Client: An aspartate on a loop near the target's N-terminus is where my nanobody's CDR1 and CDR2 converge. The target is a bacterial glycine cleavage system H protein.

Target sequence: MKYTDSHEWIILETAELARIGVTNYAQKELGDIVYVELPSVGKTVNAGQEVVVLESTKAAADVYSPVSGEIVEINPNLSSQPELINQSPEQNGWLLKVRLSNPSELDLLMDQTTYQAMLNGA

Starting nanobody: QVQLQESGGGLVQPGGSLRLSCAASGFTFSLYSMSWVRQAPGEGREWVSDIYGRGGWTFYADSVKGRFTIARDNVKNTLYLLMDSLKSDDTAVYYCARRDGMRFRRGLDFLHWGQGTQVTVSS

This is the structural model for those sequences.
Amino acid sequence: MKYTDSHEWIILETAELARIGVTNYAQKELGDIVYVELPSVGKTVNAGQEVVVLESTKAAADVYSPVSGEIVEINPNLSSQPELINQSPEQNGWLLKVRLSNPSELDLLMDQTTYQAMLNGA
Amino acid sequence: QVQLQESGGGLVQPGGSLRLSCAASGFTFSLYSMSWVRQAPGEGREWVSDIYGRGGWTFYADSVKGRFTIARDNVKNTLYLLMDSLKSDDTAVYYCARRDGMRFRRGLDFLHWGQGTQVTVSS
């Protein structure tokens, strides 16, 4: 699992398919999620592009794509159950899946040890 | 403790250029996204630009896109803002800030700010 500075996670399901969500830290910072704006399946995105809007009781935040590619799936449960992002941010609360167009972009992301060091203020 | 020190501001003609610097200490610079924020006289603070710690991802407010370039040197622990094609409405105090949490659309939720550097664009 790889991580971004803006608190997204990405995990490869295959060599060219990845699943994306927000970290447990991110959902704690956001508070209770009440609405999720998901992108259309088939949309092309670039690494660093805004792709999801999360609205909590406190604020709205953008989720940025960790990688470039084509959106091939969105989580069907989030329209009726946005709280899955709070309850299971790194499993059932996943946001979308991307078919990678540039796999080398993963090399720019943090591993778990580096991400944890950032959270601890090291 | 976290310390941020901006420099490089000054008086410049419209259409001119400046390079701002921010020296960072007291934390592992390369682990954190860094931001430039500005405040014009009598106005609230306005986010200008972000840069990620490692990925080289950069983000810009629409008002500066195409004119400003954010950069960082993780060896020297220094953040930069290269400002080109300056306009009178770019006149502001420019602050360096460390991003500690989620980027909220309406919030400037920075815990660590520099003391700022004045940029004045003569009209």

Consultant: Every structure and binding effect here is predicted by computation, not measured. Numbering runs sequentially along each chain, without an antibody scheme. That aspartate is target Asp5. CDR1 also meets the target's C-terminal end, while CDR3 reaches the helix around Leu30 and the strand around Ala60.

Client: Are leucine 31 to lysine and arginine 103 to leucine bad news for binding?

Consultant: Yes, predicted binding suffers. Originally, Leu31 in CDR1 rests against target Ala117 and Met118, and Arg103 in CDR3 hydrogen-bonds to target Tyr64. This candidate has no reliable modelled placement, and neither substitution can be singled out.

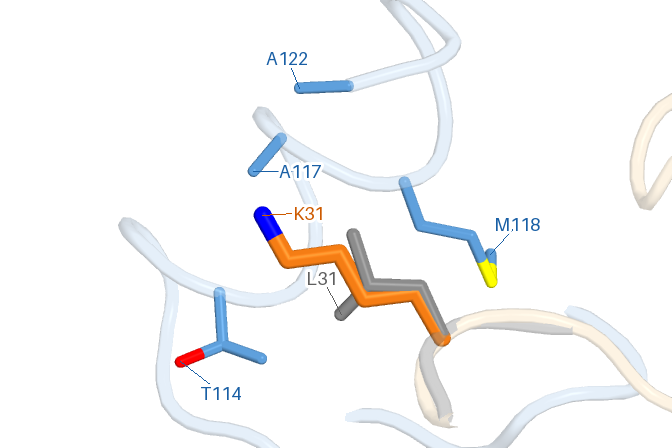
Leucine 31 to lysine, overlaid on the earlier pose, with the old side chain gray, the new one orange and target residues, including Ala117 and Met118, blue. Dashes in these pictures mark polar contacts in a single prediction; the text goes by what most predictions agree on, which may be fewer bonds.

Client: Before I order threonine 28 to tryptophan with leucine 31 to phenylalanine, does the pair hurt?

Consultant: Yes, binding is expected to weaken. In CDR1, Thr28 hydrogen-bonds to the backbone of target Ala122. Two bulky rings might crowd this end of the target, but the pose is too uncertain to tell.

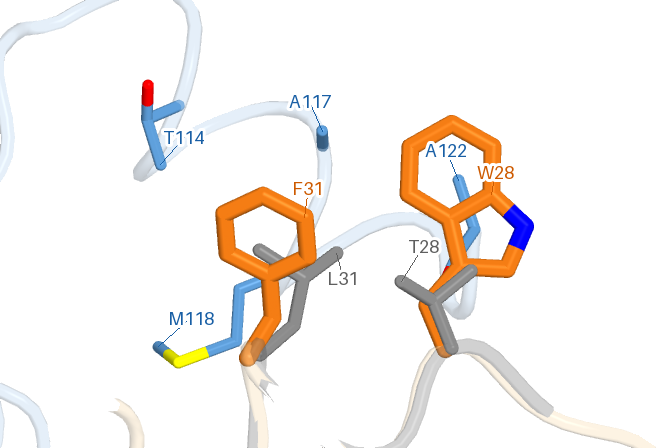
Threonine 28 to tryptophan and leucine 31 to phenylalanine, overlaid on the earlier pose near target Ala117, Met118 and Ala122.

Client: Suppose glycine 55 to glutamine were present. Would this be a poorer binder?

Consultant: No, a far better one, as predicted. Gly55 in CDR2 has no lasting target contact. Glutamine hydrogen-bonds to the backbone of target Leu108 and lies against Leu109. That added reach apparently outweighs binder Phe59 losing touch with target Gly48. This becomes the working design.

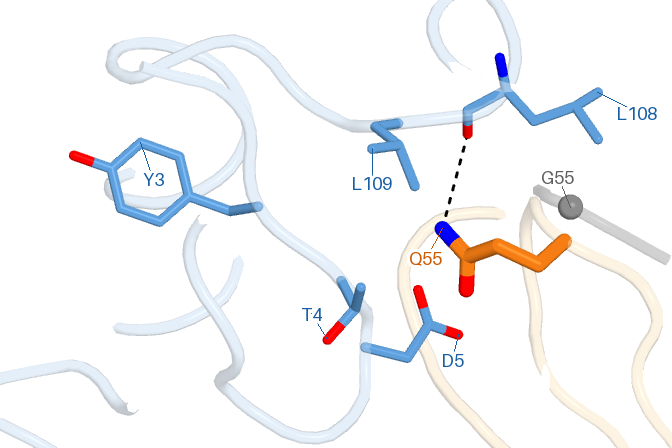
Glycine 55 to glutamine, with target Asp5, Leu108 and Leu109.

Client: Is serine 33 to aspartate likely to hurt the interaction?

Consultant: Yes, the computed loss is large. Ser33 in CDR1 hydrogen-bonds to target Asp5, whereas aspartate puts one negative charge beside another, probably causing repulsion. Binder Tyr32 and Gln55 also lose their bonds to the backbone of target Met118 and Leu108.

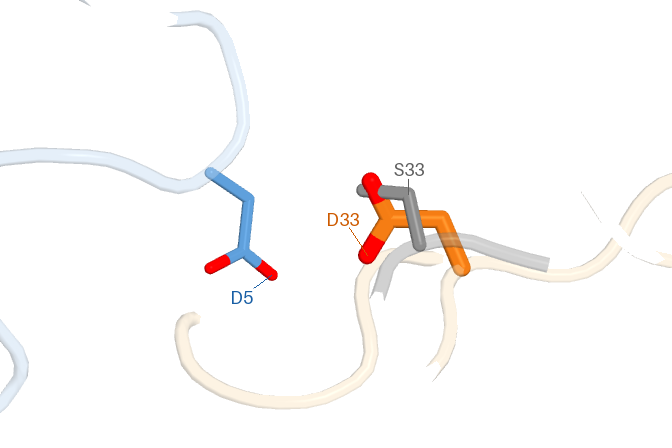
Serine 33 to aspartate, with target Asp5.

Client: Real talk, are leucine 31 to phenylalanine and phenylalanine 59 to glutamate bad news?

Consultant: Yes, modelled binding suffers badly. Phe31 keeps leucine's contacts with target Ala117 and Met118. Glu59 in CDR2 still touches target Tyr64, but brings a like charge near target Glu50. Binder Tyr32 and Ser33 lose bonds to Met118 and Asp5. Repulsion is plausible, though either substitution could contribute.

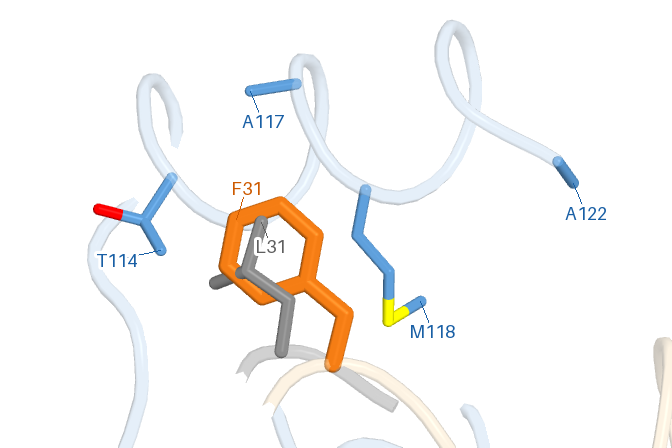
Leucine 31 to phenylalanine, with target Ala117 and Met118.

Client: Before methionine 102 to leucine goes on the order sheet, does it hurt?

Consultant: Yes, predicted binding drops. Both CDR3 side chains nestle against target His7, Ala26, Glu29 and Leu30, but binder Arg105 loses its backbone bond to target Ala60. Perhaps branched leucine seats the loop differently from flexible methionine.

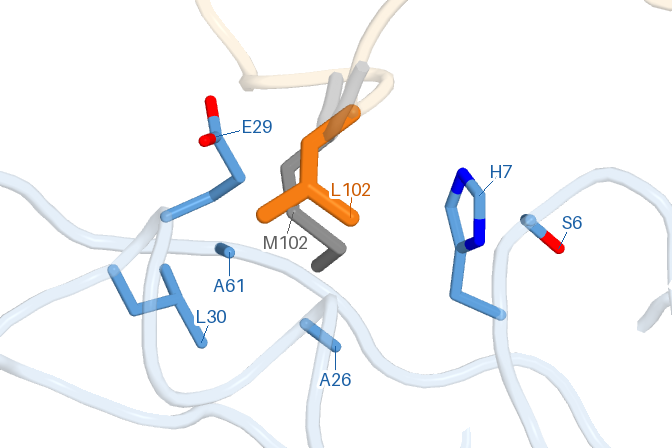
Methionine 102 to leucine, with target His7, Ala26, Glu29 and Leu30.

Client: Suppose I had tyrosine 32 to glutamine and glutamine 55 to isoleucine. A poorer binder?

Consultant: Yes, a poorer one is predicted. Tyr32 bonds to the backbone of target Met118 and Ala122 and leans on Met118 and Gly121; glutamine retains only the Met118 bond. Ile55 stays against target Leu109 and bonds through its backbone to Asp5, but gives up the Leu108 bond. Other contacts shift too, so the cause is unresolved.

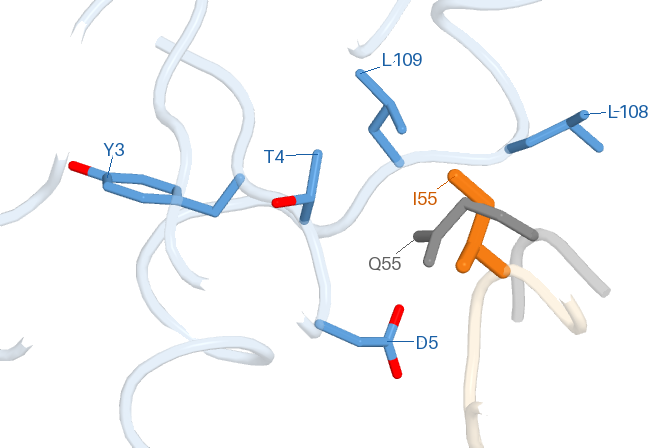
Glutamine 55 to isoleucine, with target Asp5, Leu108 and Leu109.

Client: Could you tell me whether arginine 105 to serine is likely to hurt?

Consultant: Yes, it is expected to. Arg105 in CDR3 forms a salt bridge with target Asp62, contacts Val53 and Ala60, and pairs backbones with Ala60. Serine offers only a hydrogen bond to the Ala60 backbone, and is probably too small to cover this strand.

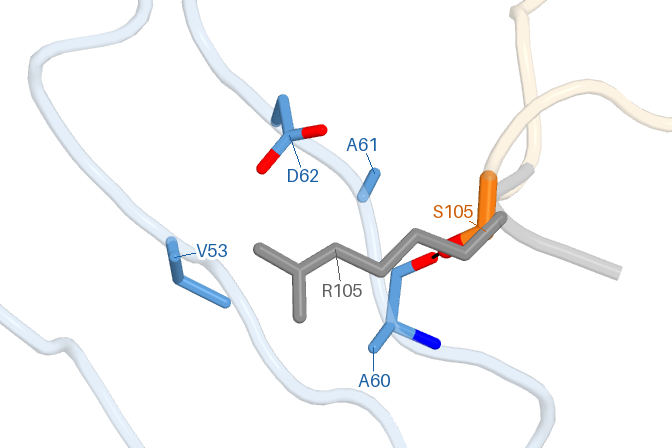
Arginine 105 to serine, with target Val53, Ala60 and Asp62.

Client: Is glutamine 55 to isoleucine bad news on its own?

Consultant: Yes, predicted binding falls sharply. Isoleucine touches target Leu108 and Leu109, but lacks the amide to bond with the Leu108 backbone. Binder Ser33 also loses its bond to target Asp5. The contacts do not explain why the earlier pairing with Gln32 is less damaging.

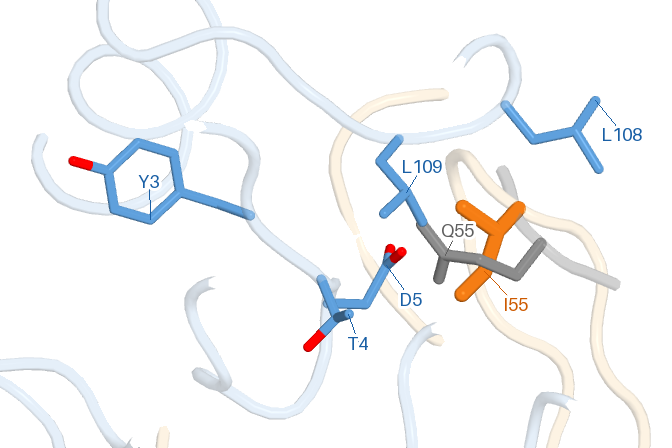
Glutamine 55 to isoleucine, with target Thr4, Asp5, Leu108 and Leu109.

Client: Before I order glycine 101 to glutamine, does it hurt binding?

Consultant: Yes, computed binding suffers. Gly101 in CDR3 only grazes target His7 and Tyr25. Gln101 adds a backbone bond to His7 and contact with Met118, but binder Ser33 and Arg103 lose their bonds to target Asp5 and Tyr64. Making room for a side chain may displace other parts of the interface.

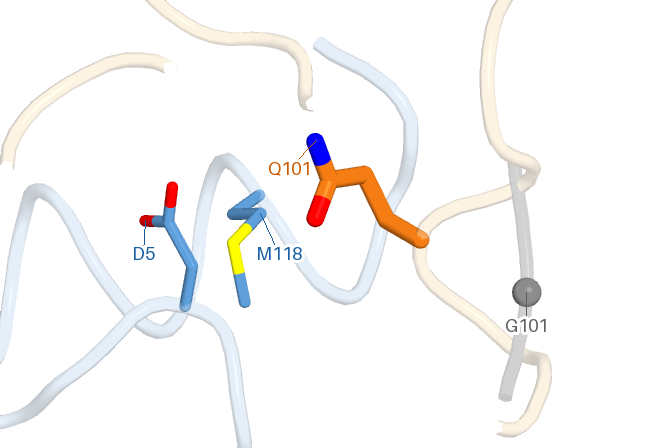
Glycine 101 to glutamine, with the old binder overlaid on the new pose near target Asp5 and Met118.

Client: Suppose it were glycine 101 to isoleucine. Would binding be poorer?

Consultant: Yes, far poorer in the prediction. No trustworthy pose emerges, so the new contacts are unknown. Both replacements suggest that this spot needs glycine's small size or backbone freedom.

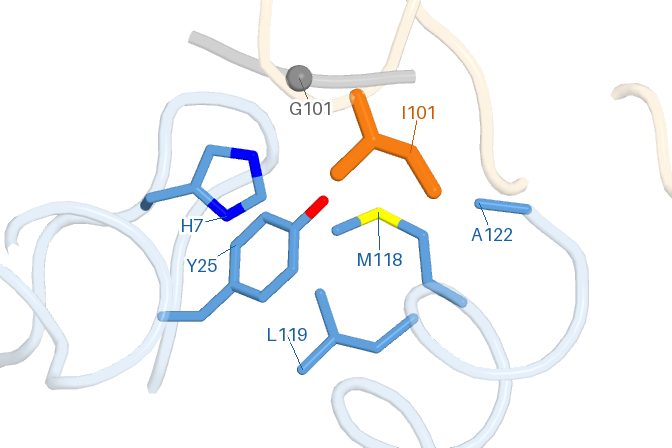
Glycine 101 to isoleucine, with target His7, Tyr25 and Met118.

Client: Is phenylalanine 104 to leucine likely to harm the interaction?

Consultant: No, it is actually predicted to help. Phe104 in CDR3 presses on target Leu30 and Ala59, which leucine merely brushes. Meanwhile, the backbones of binder Asp100 and Met102 gain bonds to target His7 and Glu29, so the smaller residue may let the loop settle. Leu104 joins Gln55 in the working design.

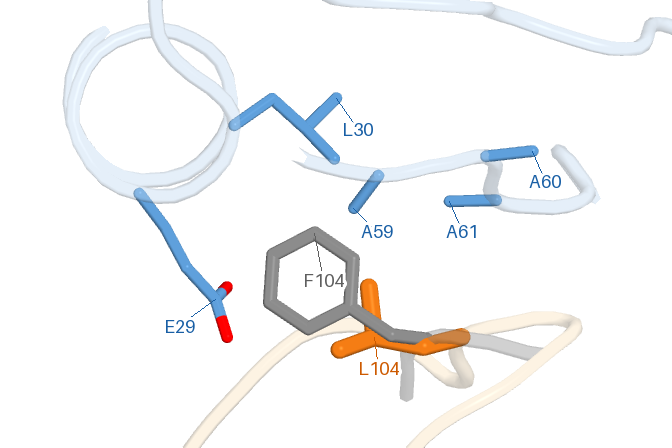
Phenylalanine 104 to leucine, with target Glu29, Leu30 and Ala59.

Client: Are tyrosine 32 to leucine and glycine 101 to histidine bad news?

Consultant: Yes, modelled binding suffers heavily. Leu32 still touches target Met118, but loses tyrosine's bonds to the target backbone. His101 bonds to target Glu29, while the backbone bonds just gained by binder Asp100 and Met102 disappear. Either substitution could be responsible.

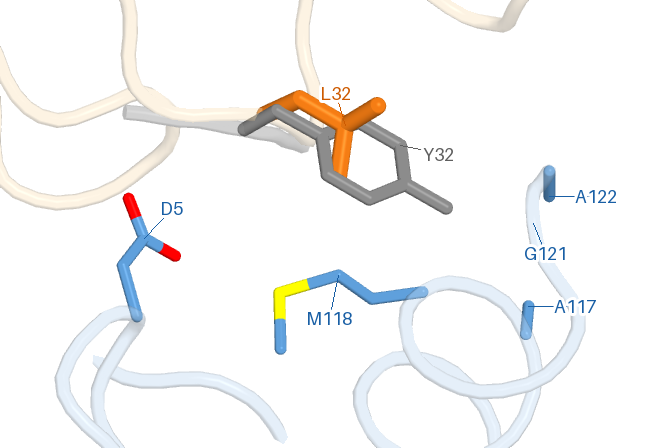
Tyrosine 32 to leucine, with target Met118, Gly121 and Ala122.

Client: Before I put phenylalanine 27 to arginine on the order sheet, does it hurt?

Consultant: Yes, the expected loss is severe, and the candidate cannot be placed with confidence. Phe27 only skims target Gly121 and Ala122, so contacts do not explain this. The ring may support the shape of CDR1.

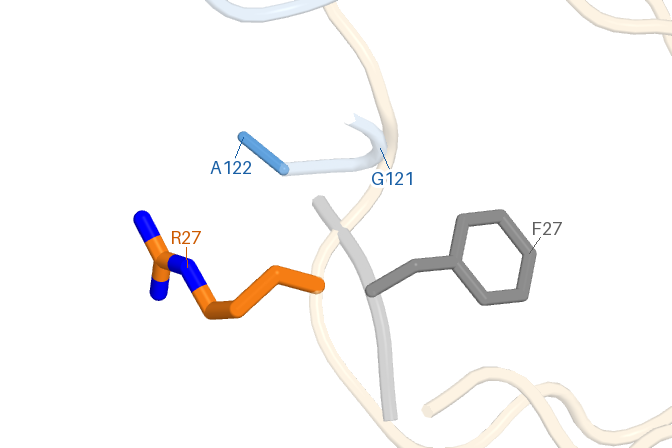
Phenylalanine 27 to arginine, overlaid on the earlier pose near target Gly121 and Ala122.

Client: Suppose tyrosine 52 to serine and arginine 105 to histidine were present. A poorer binder?

Consultant: No, a better one is predicted, and both enter the working design. Tyr52 in CDR2 contacts target Asp5 and hydrogen-bonds to Ser6, whereas serine hardly reaches Asp5. His105 keeps the backbone pairing with target Ala60, touches Ala61, and replaces the Asp62 salt bridge with a hydrogen bond. Binder Trp57 gains contact with target Ser65, though Gln55 loses its Leu108 bond. Neither substitution can take the credit alone.

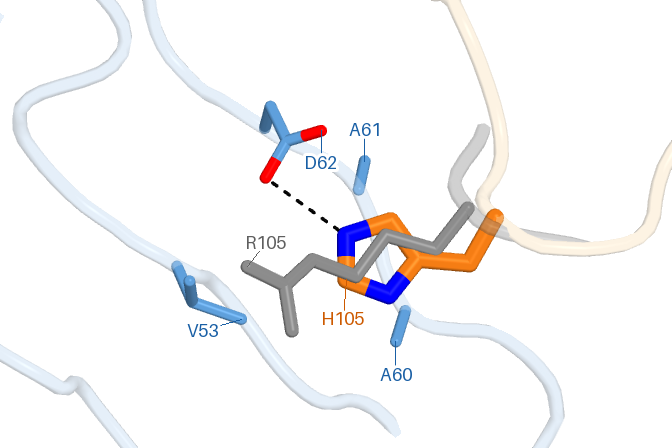
Arginine 105 to histidine, with target Ala60, Ala61 and Asp62.

Client: Which candidate is best overall?

Consultant: That one, carrying Ser52, Gln55, Leu104 and His105. It is predicted to bind far better than the start, with a confidently modelled interface.

Its sequence: QVQLQESGGGLVQPGGSLRLSCAASGFTFSLYSMSWVRQAPGEGREWVSDISGRQGWTFYADSVKGRFTIARDNVKNTLYLLMDSLKSDDTAVYYCARRDGMRLHRGLDFLHWGQGTQVTVSS

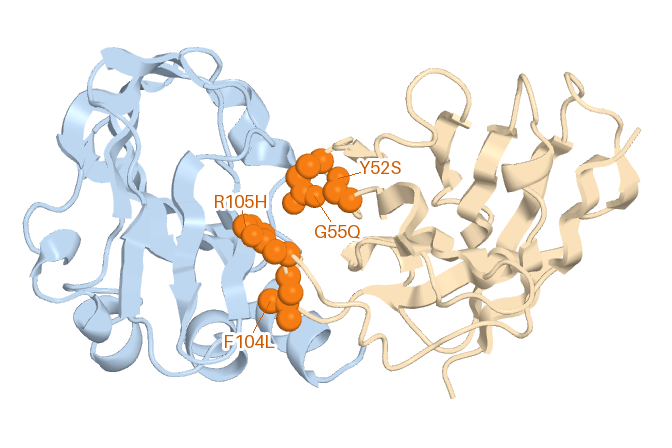
The whole final complex, with the target pale blue, the binder pale orange and side chains that differ from the start as orange spheres.

Client: So what does this target want from a binder?

Consultant: In CDR1, the predictions favor a small hydrogen-bonding Ser33 facing target Asp5, Thr28, Leu31 and Tyr32 along the target's C-terminal end, and keeping Phe27. In CDR2, they favor glutamine at 55 beside target Leu109, although its Leu108 bond appears dispensable. Aromatic Trp57 and Phe59 cover the patch around target Tyr64, though neither is varied alone.

In CDR3, they favor glycine at 101, flexible methionine at 102, leucine over phenylalanine at 104, and a residue at 105 that reaches target Asp62, as arginine and histidine do. They argue against a negative charge beside target Asp5, and possibly Glu50, and against arginine at binder position 27, isoleucine at 55 or bulk at 101.